# A minibinder at the helical face of UDP-2,3-diacylglucosamine hydrolase

A surface that mixes oily side chains with lysines and arginines poses a double problem: a partner must cover the nonpolar parts without stripping water from charges it cannot pair. UDP-2,3-diacylglucosamine hydrolase from Actinobacillus succinogenes presented such a surface to a three-helix minibinder of 64 residues.

Target sequence: MHKTYFIADLHLSETRPNLTALFVDFMQHLAPDADAVYILGDLFDFWIGDDERSPLIDTVKNQIRTLVQQGVPCYFIHGNRDFLLGKRFAGDCGLRLLPEYQVIDLYGEPTLICHGDTLCTDDLHYQAFRRKVHRPWLQWLFRRLPLKVRLKIAQNIRTKSSRDKQNKSQAIMDVNPEFTRRIFERFQVKRLIHGHTHRQNIHQIPPHFERIVLGDWGETASILEVTPQDIRFRQ

Starting binder: PSPFDPDTPDGRERRERLARQALAAVELILFVAGGGSSQDPLFIALLAEVLAVDDDEQDAFLRQ

Computed backbone of the complex, before any changes:
């Protein structure tokens, strides 16, 4: 009866309809029984603005809207692929946007949730990029570009890459252990749930800390179920 | 006086640096959104362009 679901790194796209089918199945058959659903980023494989329209986007909006109308709140923390998902998308379907770090009361246990990219502090280039793109003028400029211009630039950039699929398949840099320890202290929590690294696991970190990593979606969905009694990944 | 006056050589150069930064930033956002790696030489080159204009200079231009 009392349960909360956490998902991340679905990477939904028009070219991977099996992932969309998994999402629809989750939203229709598991999510309605939950107290809440948390999406910890990278719901979409590619998001460049709330002015995008597609059958995929309509399907996702409809599933979230239906769930919220059934009384199950749906929350979202931005990932690195859908960083620009904004208030227009959220307002259309009743999705509630959260900051990059959020503490929640998870059946009496204060729990920190985030996407996880901010924990990879050894990736100095990525962190510098992230600080820059959070500036409001840059987001304003980006959104002022017509959608077709943004898509054209994206296409041109892909053709300039010196390492195409091989670079994309390289291992995602892992979290920095020392920074992660400080995050538990900063937020006064013993439990952290995040995605991004795609390494589904539950890490016990001495003396009493727990770091839960959400998996990415592929042949099966990676869904974390939390109840007052246990924490487990579902099929 | 404006340090960004397009009728002076210094003002034109400052505007050109800001334009290059803005384009590089847009390109980098789209590169990352498309799954591009922070270890890719293209990412590193675009990031260098983004960092070439500091936040104070950007803010000064935008306040005009």
């Amino acid at each position: 009866m009392h349960k909360t679901y956490f998902i991340a790194d679905l990477h939904l796209s028009e070219t991977r309809p099996n992932l969309t089918a998994l999402f629809v199945d989750f939203m229709q058959h598991l999510a309605p029984d939950a107290d809440a659903v948390y999406i910890l980023g990278d719901l979409f494989d590619f998001w460049i603005g709330d002015d995008e329209r597609s059958p995929l986007i309509d399907t996702v909006k409809n599933q979230i809207r239906t769930l919220v109308q059934q009384g199950v709140p749906c929350y979202f923390i931005h990932g690195n692929r859908d960083f620009l998902l904004g208030k227009r998308f959220a307002g259309d379907c009743g999705l509630r946007l959260l900051p990059e770090y959020q503490v929640i009361d998870l059946y009496g246990e204060p729990t920190l949730i985030c996407h996880g990219d901010t924990l990879c502090t050894d990736d100095l280039h990525y962190q510098a990029f992230r600080r820059k793109v959070h500036r409001p003028w840059l987001q304003w400029l980006f959104r002022r570009l017509p959608l077709k211009v943004r898509l054209k630039i994206a296409q041109n950039i892909r053709t300039k890459s010196s390492r195409d699929k091989q670079n994309k398949s390289q291992a995602i840099m892992d979290v920095n252990p020392e920074f992660t320890r400080r995050i538990f202290e900063r937020f006064q929590v013993k439990r952290l749930i995040h995605g991004h690294t795609h390494r589904q696991n539950i890490h016990q970190i001495p003396p009493h800390f727990e770091r839960i990593v959400l998996g990415d979606w592929g042949e099966t969905a990676s869904i974390l179920e939390v109840t007052p009694q246990d924490i487990r990944f579902r099929q | 006086p404006s340090p960004f006056d397009p009728d002076t050589p210094d003002g034109r150069e400052r505007r050109e640096r800001l334009a290059r930064q803005a384009l590089a930033a847009v390109e980098l956002i789209l590169f990352v959104a498309g799954g591009g790696s922070s270890q890719d030489p293209l990412f590193i080159a675009l990031l260098a362009e983004v960092l070439a204009v500091d936040d104070d200079e950007q803010d000064a231009f935008l306040r005009q």

Each trial made one or more swaps in the template, meaning the best design so far. Nothing was measured: the structures were predicted, and every judgment of binding was drawn from them.

## The faces of helices 1 and 2

The first trial made L51E in helix 2, and predicted binding was stronger. The leucine had rested against target K132, whereas the glutamate only grazed that residue and A128. An acid may have suited this basic neighborhood, but it formed no salt bridge, and nearby polar contacts were both gained and lost, so the cause was unclear. L51E entered the template.

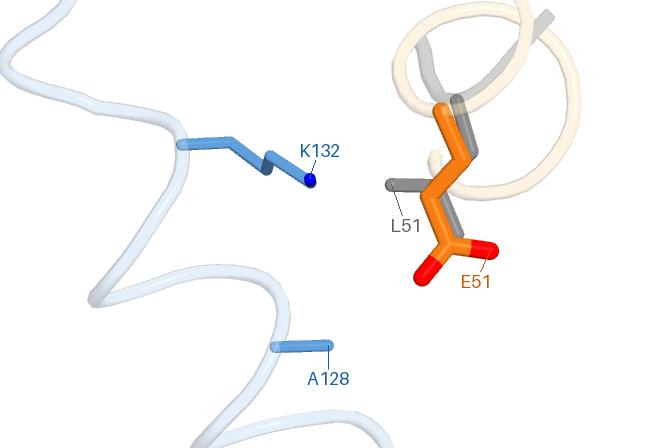
L51E beside target A128 and K132, with the old side chain in gray, the new one in orange and target residues in blue. In every panel, a dashed line is a polar contact in that particular model; only those that persist from model to model count as bonds in the text.

With A25F+V26F in helix 1, computed binding went down sharply. Binder F25 reached target K132 and V133 but left W137, while F26 kept the valine's partners, target L141, F142, L145 and I153. The added bulk probably crowded a close-fitting face, although neither ring was tested alone.

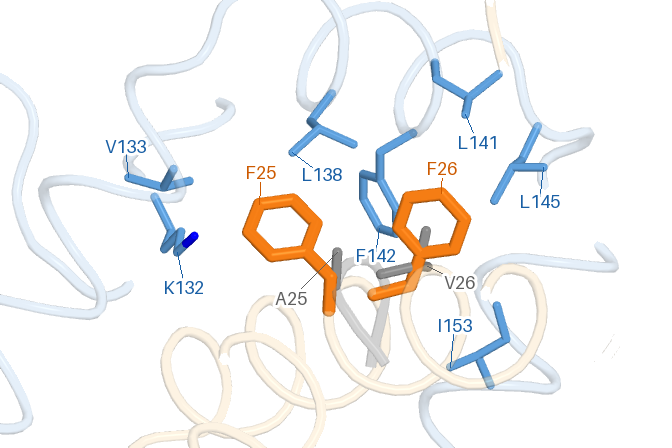
A25F+V26F among target K132, V133, L138, L141, F142, L145 and I153.

I44Q, in helix 2, left predicted binding about the same. Glutamine lay against target H125 as isoleucine had, suggesting that this contact did not require a purely nonpolar side chain. The template kept I44.

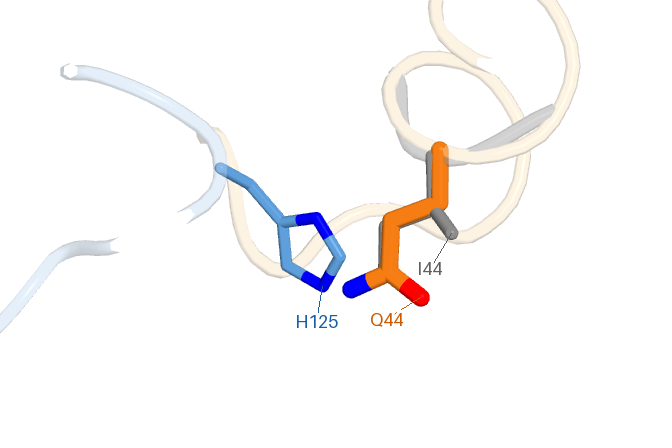
I44Q next to target H125.

The design carrying V50E, later in that helix, was predicted to bind worse. Valine had touched target K132 and made a backbone hydrogen bond to R135. Glutamate lost that bond but formed salt bridges with both residues, which may not have repaid the cost of partly dehydrating the charges.

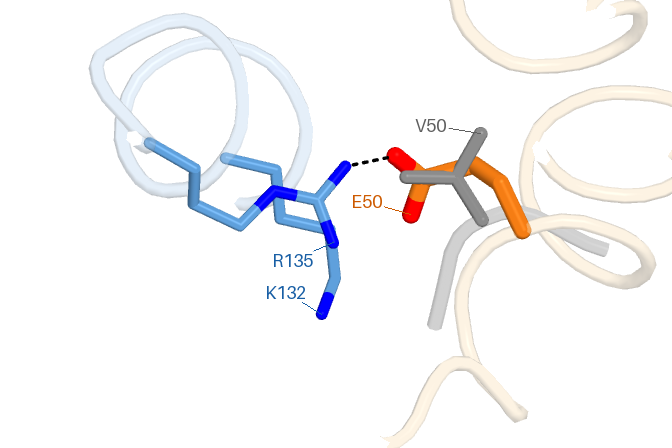
V50E with target K132 and R135.

## Helix 3 and the loop before it

D55Y, in helix 3, made predicted binding far weaker. The aspartate had formed a salt bridge with target R135 and a hydrogen bond with W137. Tyrosine still touched both and hydrogen-bonded to target K132, but gave up the original polar links, while binder L62 lost target W137. The short acid had probably helped to seat this helix.

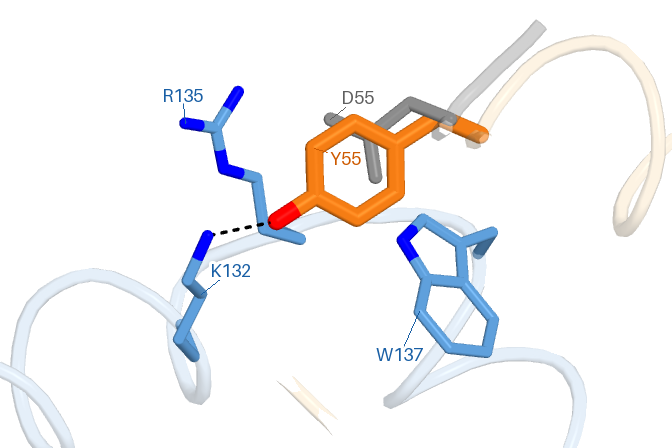
D55Y near target K132, R135 and W137.

Computed binding went down with V53Y in the preceding loop. Where valine had touched only target W137, tyrosine also met K132 and R135 and hydrogen-bonded to the K132 backbone. These added contacts did not explain the decline, though binder V26 did part from target I153.

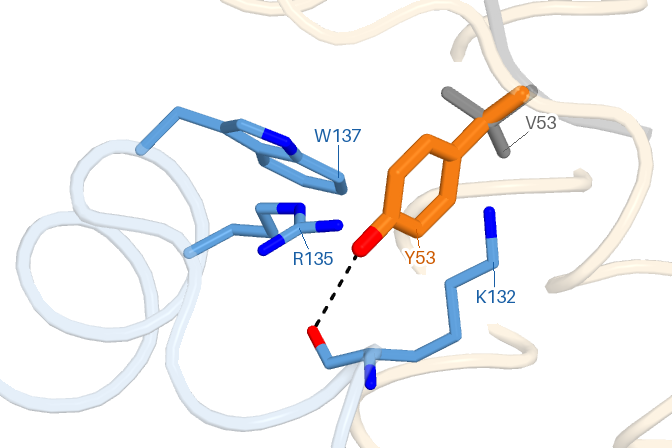
V53Y alongside target K132, R135 and W137.

## Helix 1 and the flanking contacts

L28V+V32M, both in helix 1, produced no clear change in predicted binding and was not retained. Both positions stayed against target F129, and the longer methionine also reached Y126, without evident benefit to the pair.

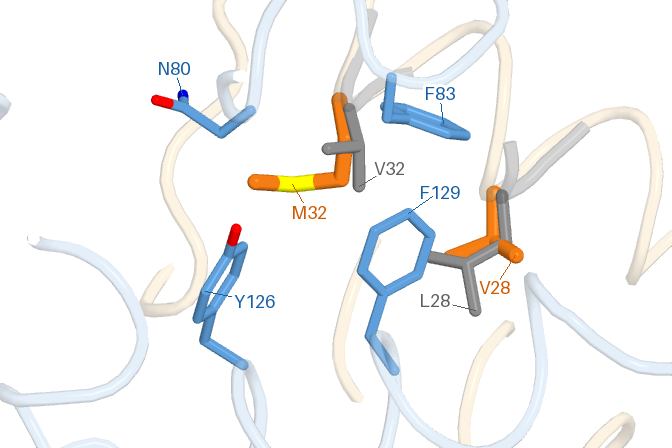
L28V+V32M with target N80, F83, Y126 and F129.

L28S alone left computed binding roughly level. Even a small polar serine kept the contact with target F129, which implied that the leucine's bulk contributed little. The template was unchanged.

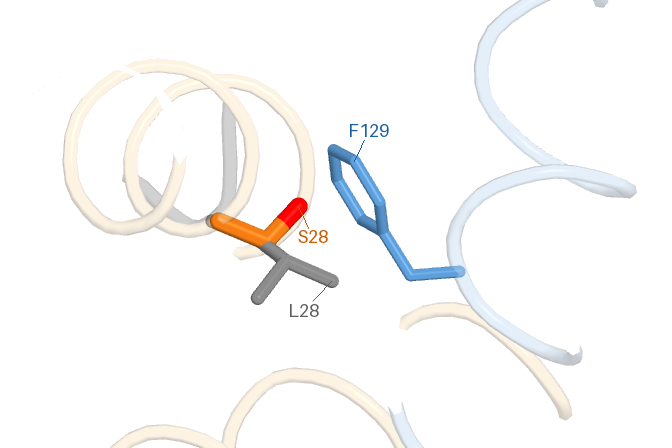
L28S beside target F129.

After V26I+G34Q in helix 1, predicted binding was weaker. Binder I26 retained target F142 and L145 but lost L141 and I153. Binder G34 had only brushed target F46 and R81, whereas Q34 settled against target F46 and hydrogen-bonded to R158 and the backbone of A154. Binder L42 also lost target I157, and either enlargement could have disturbed the fit.

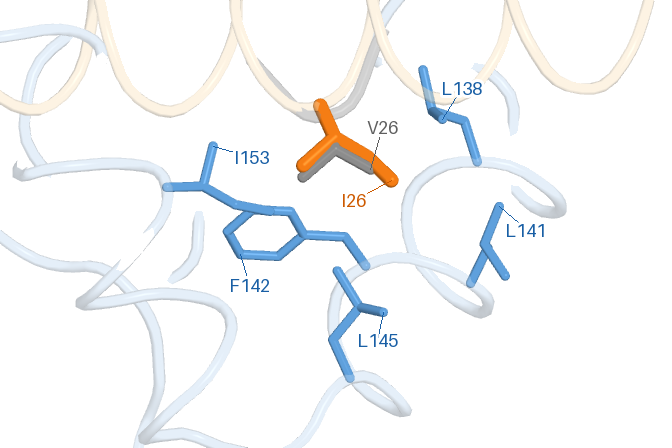
V26I among target L138, L141, F142, L145 and I153.

With L42F+Q58M, computed binding went up slightly. In helix 2, phenylalanine took over the leucine's contacts with target I157 and K160; in helix 3, methionine replaced glutamine against target W137. A broader nonpolar surface at either site could have accounted for the gain. Both swaps joined L51E in the template.

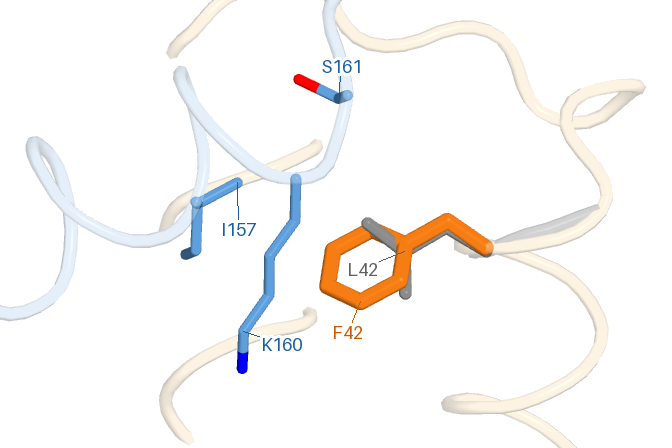
L42F near target I157, K160 and S161.

A22R+V32F+G36H, spanning helix 1 and the following loop, was predicted to bind worse. Binder R22 leaned on target L141, which alanine had scarcely reached, and H36 met target R163 where glycine had no steady partner. Binder F32 kept target F129 and gained N80, R81 and Y126, but both it and binder I29 lost target F83. That loss may have outweighed the new contacts, though no single swap could be blamed.

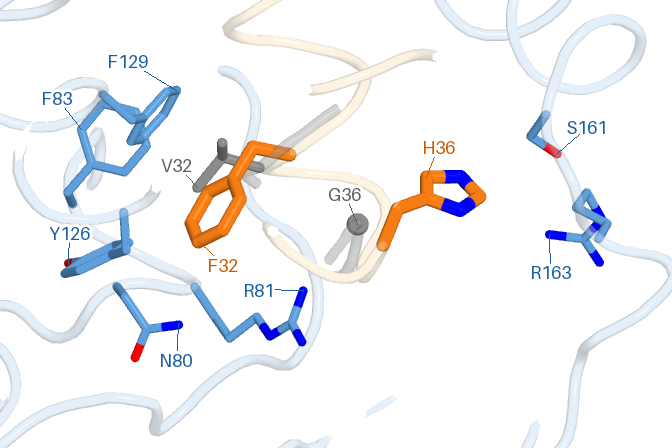
V32F+G36H with target N80, R81, F83, Y126, F129 and R163.

## The edges of the interface

Predicted binding held about steady with F42I in helix 2. Isoleucine preserved the contacts with target I157 and K160 and added S161, so an aromatic ring seemed unnecessary here. F42 stayed in the template.

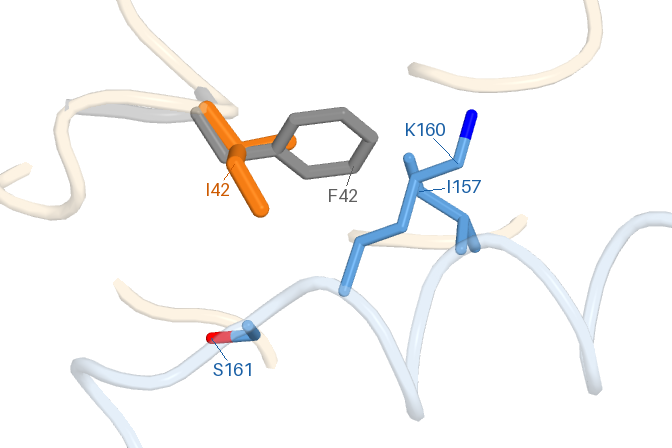
F42I beside target I157, K160 and S161.

D40A+I44T+L62I sent computed binding far down. In the template, loop residue D40 had sat near the like charge of target D164, binder I44 had touched target H125, and binder L62 in helix 3 had covered target W137, W140 and L141. The variant could not be placed reliably on the target, so its contacts could not be read or the loss assigned to any one swap.

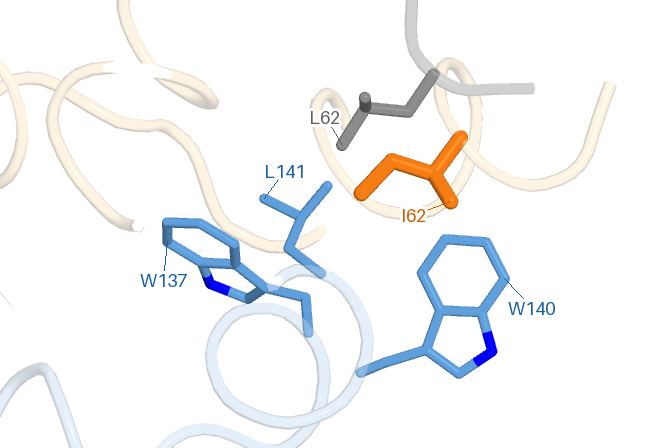
L62I with target W137, W140 and L141.

E27Q, in helix 1, was predicted to bind about as well as the template and was not adopted. Glutamine stayed against target I157 but gave up the salt bridge to K160, suggesting that this ion pair was worth little.

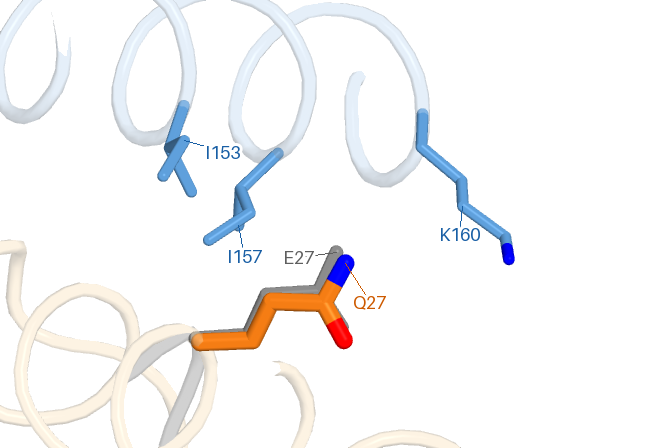
E27Q near target I153, I157 and K160.

Computed binding hardly moved with the loop swap D40H. Histidine removed the like-charge encounter with target D164, lay against K160 and hydrogen-bonded to its backbone. These apparent gains may have been offset elsewhere, as binder E27 lost target I157 and binder Q39 lost its hydrogen bond to target D123. The template kept D40.

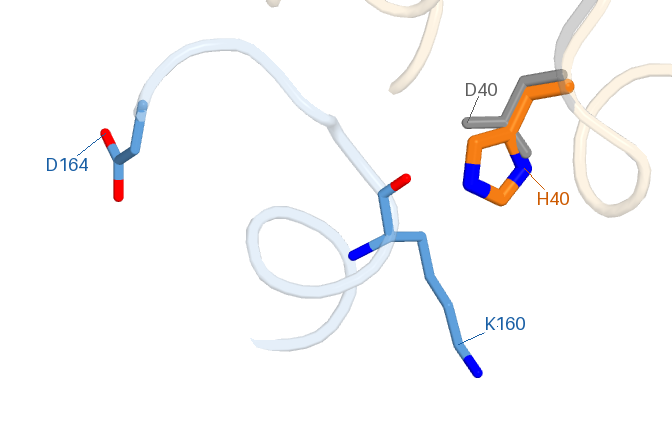
D40H with target K160 and D164.

## The aromatic patch and the basic rim

L28A+I29A+E51L gave slightly stronger predicted binding. In helix 1, A28 still touched target F129, while A29 kept target F83 and F142, exchanging V133 and L138 for F129. Binder L30 gained target F46 and binder A33 gained target F83, as though smaller side chains had let the helix settle against the rings. In helix 2, the restored L51 added target A128 to the glutamate's contact with K132. All three swaps entered the template, undoing L51E, although their separate effects were unknown.

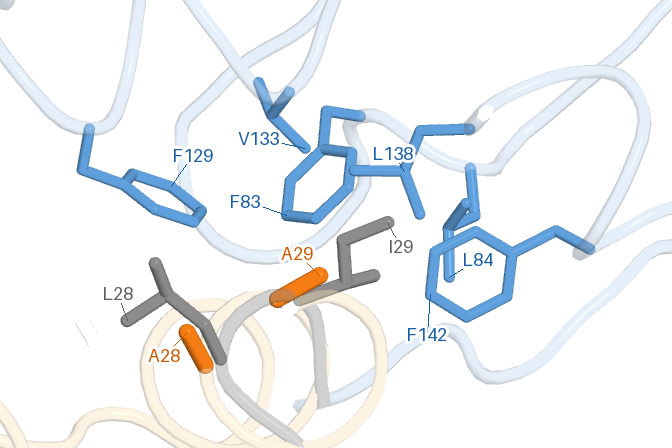
L28A+I29A among target F83, L84, F129, V133, L138 and F142.

With G35Y+V50E, the design was predicted to bind far worse. Binder G35, in the loop after helix 1, had skimmed target R81, and binder V50 had rested on target K132. No trustworthy arrangement emerged for the new complex. V50E had been unfavorable alone in an earlier template and probably contributed, but the tyrosine's share was unresolved.

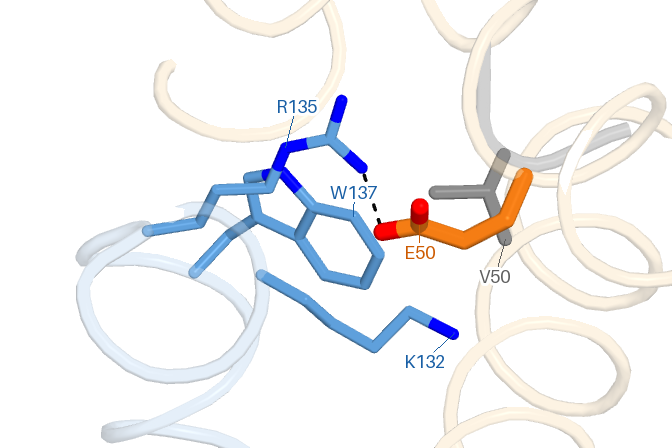
V50E near target K132, R135 and W137, with the old binder laid onto the new pose.

## What the site asked of a binder

The best design differed from the start by L28A+I29A+L42F+Q58M. It was predicted to bind far better than the starting binder, and its interface was modelled with confidence.

Final binder: PSPFDPDTPDGRERRERLARQALAAVEAALFVAGGGSSQDPFFIALLAEVLAVDDDEMDAFLRQ

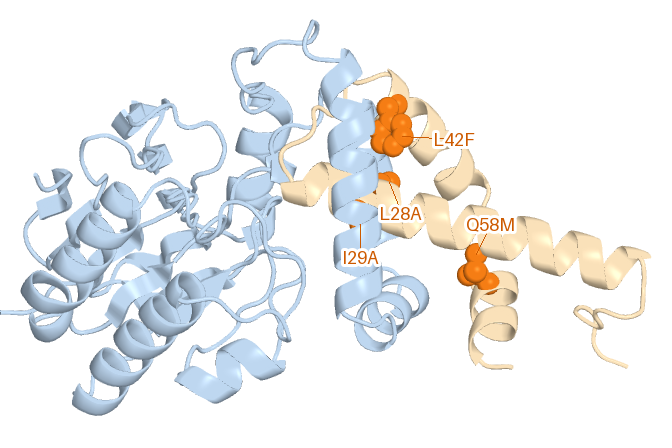
The whole final complex, with the target in pale blue, the binder in pale orange and side chains that differ from the start as orange spheres.

The predictions favored a compact, nonpolar face on helix 1. Binder V26 and L30 covered the patch around target F142 and I153, while alanines at binder positions 28, 29 and 33 lay against target F46, F83 and F129. On helix 2, F43 and L47 met target H125 and F129, and position 42 accepted either phenylalanine or isoleucine against target I157 and K160.

At the rim, the predictions favored aspartate at binder position 55, paired with target R135 and W137, and valines at binder positions 50 and 53. Binder M58 and L62 completed the nonpolar cover of target W137, while the evidence at binder position 51 was mixed. The changes to avoid were paired phenylalanines at binder positions 25 and 26, glutamate at 50, and tyrosine at 53 or 55. Extra salt bridges and hydrogen bonds did not reliably strengthen predicted binding, which appeared to depend more on side chains that fitted the space available.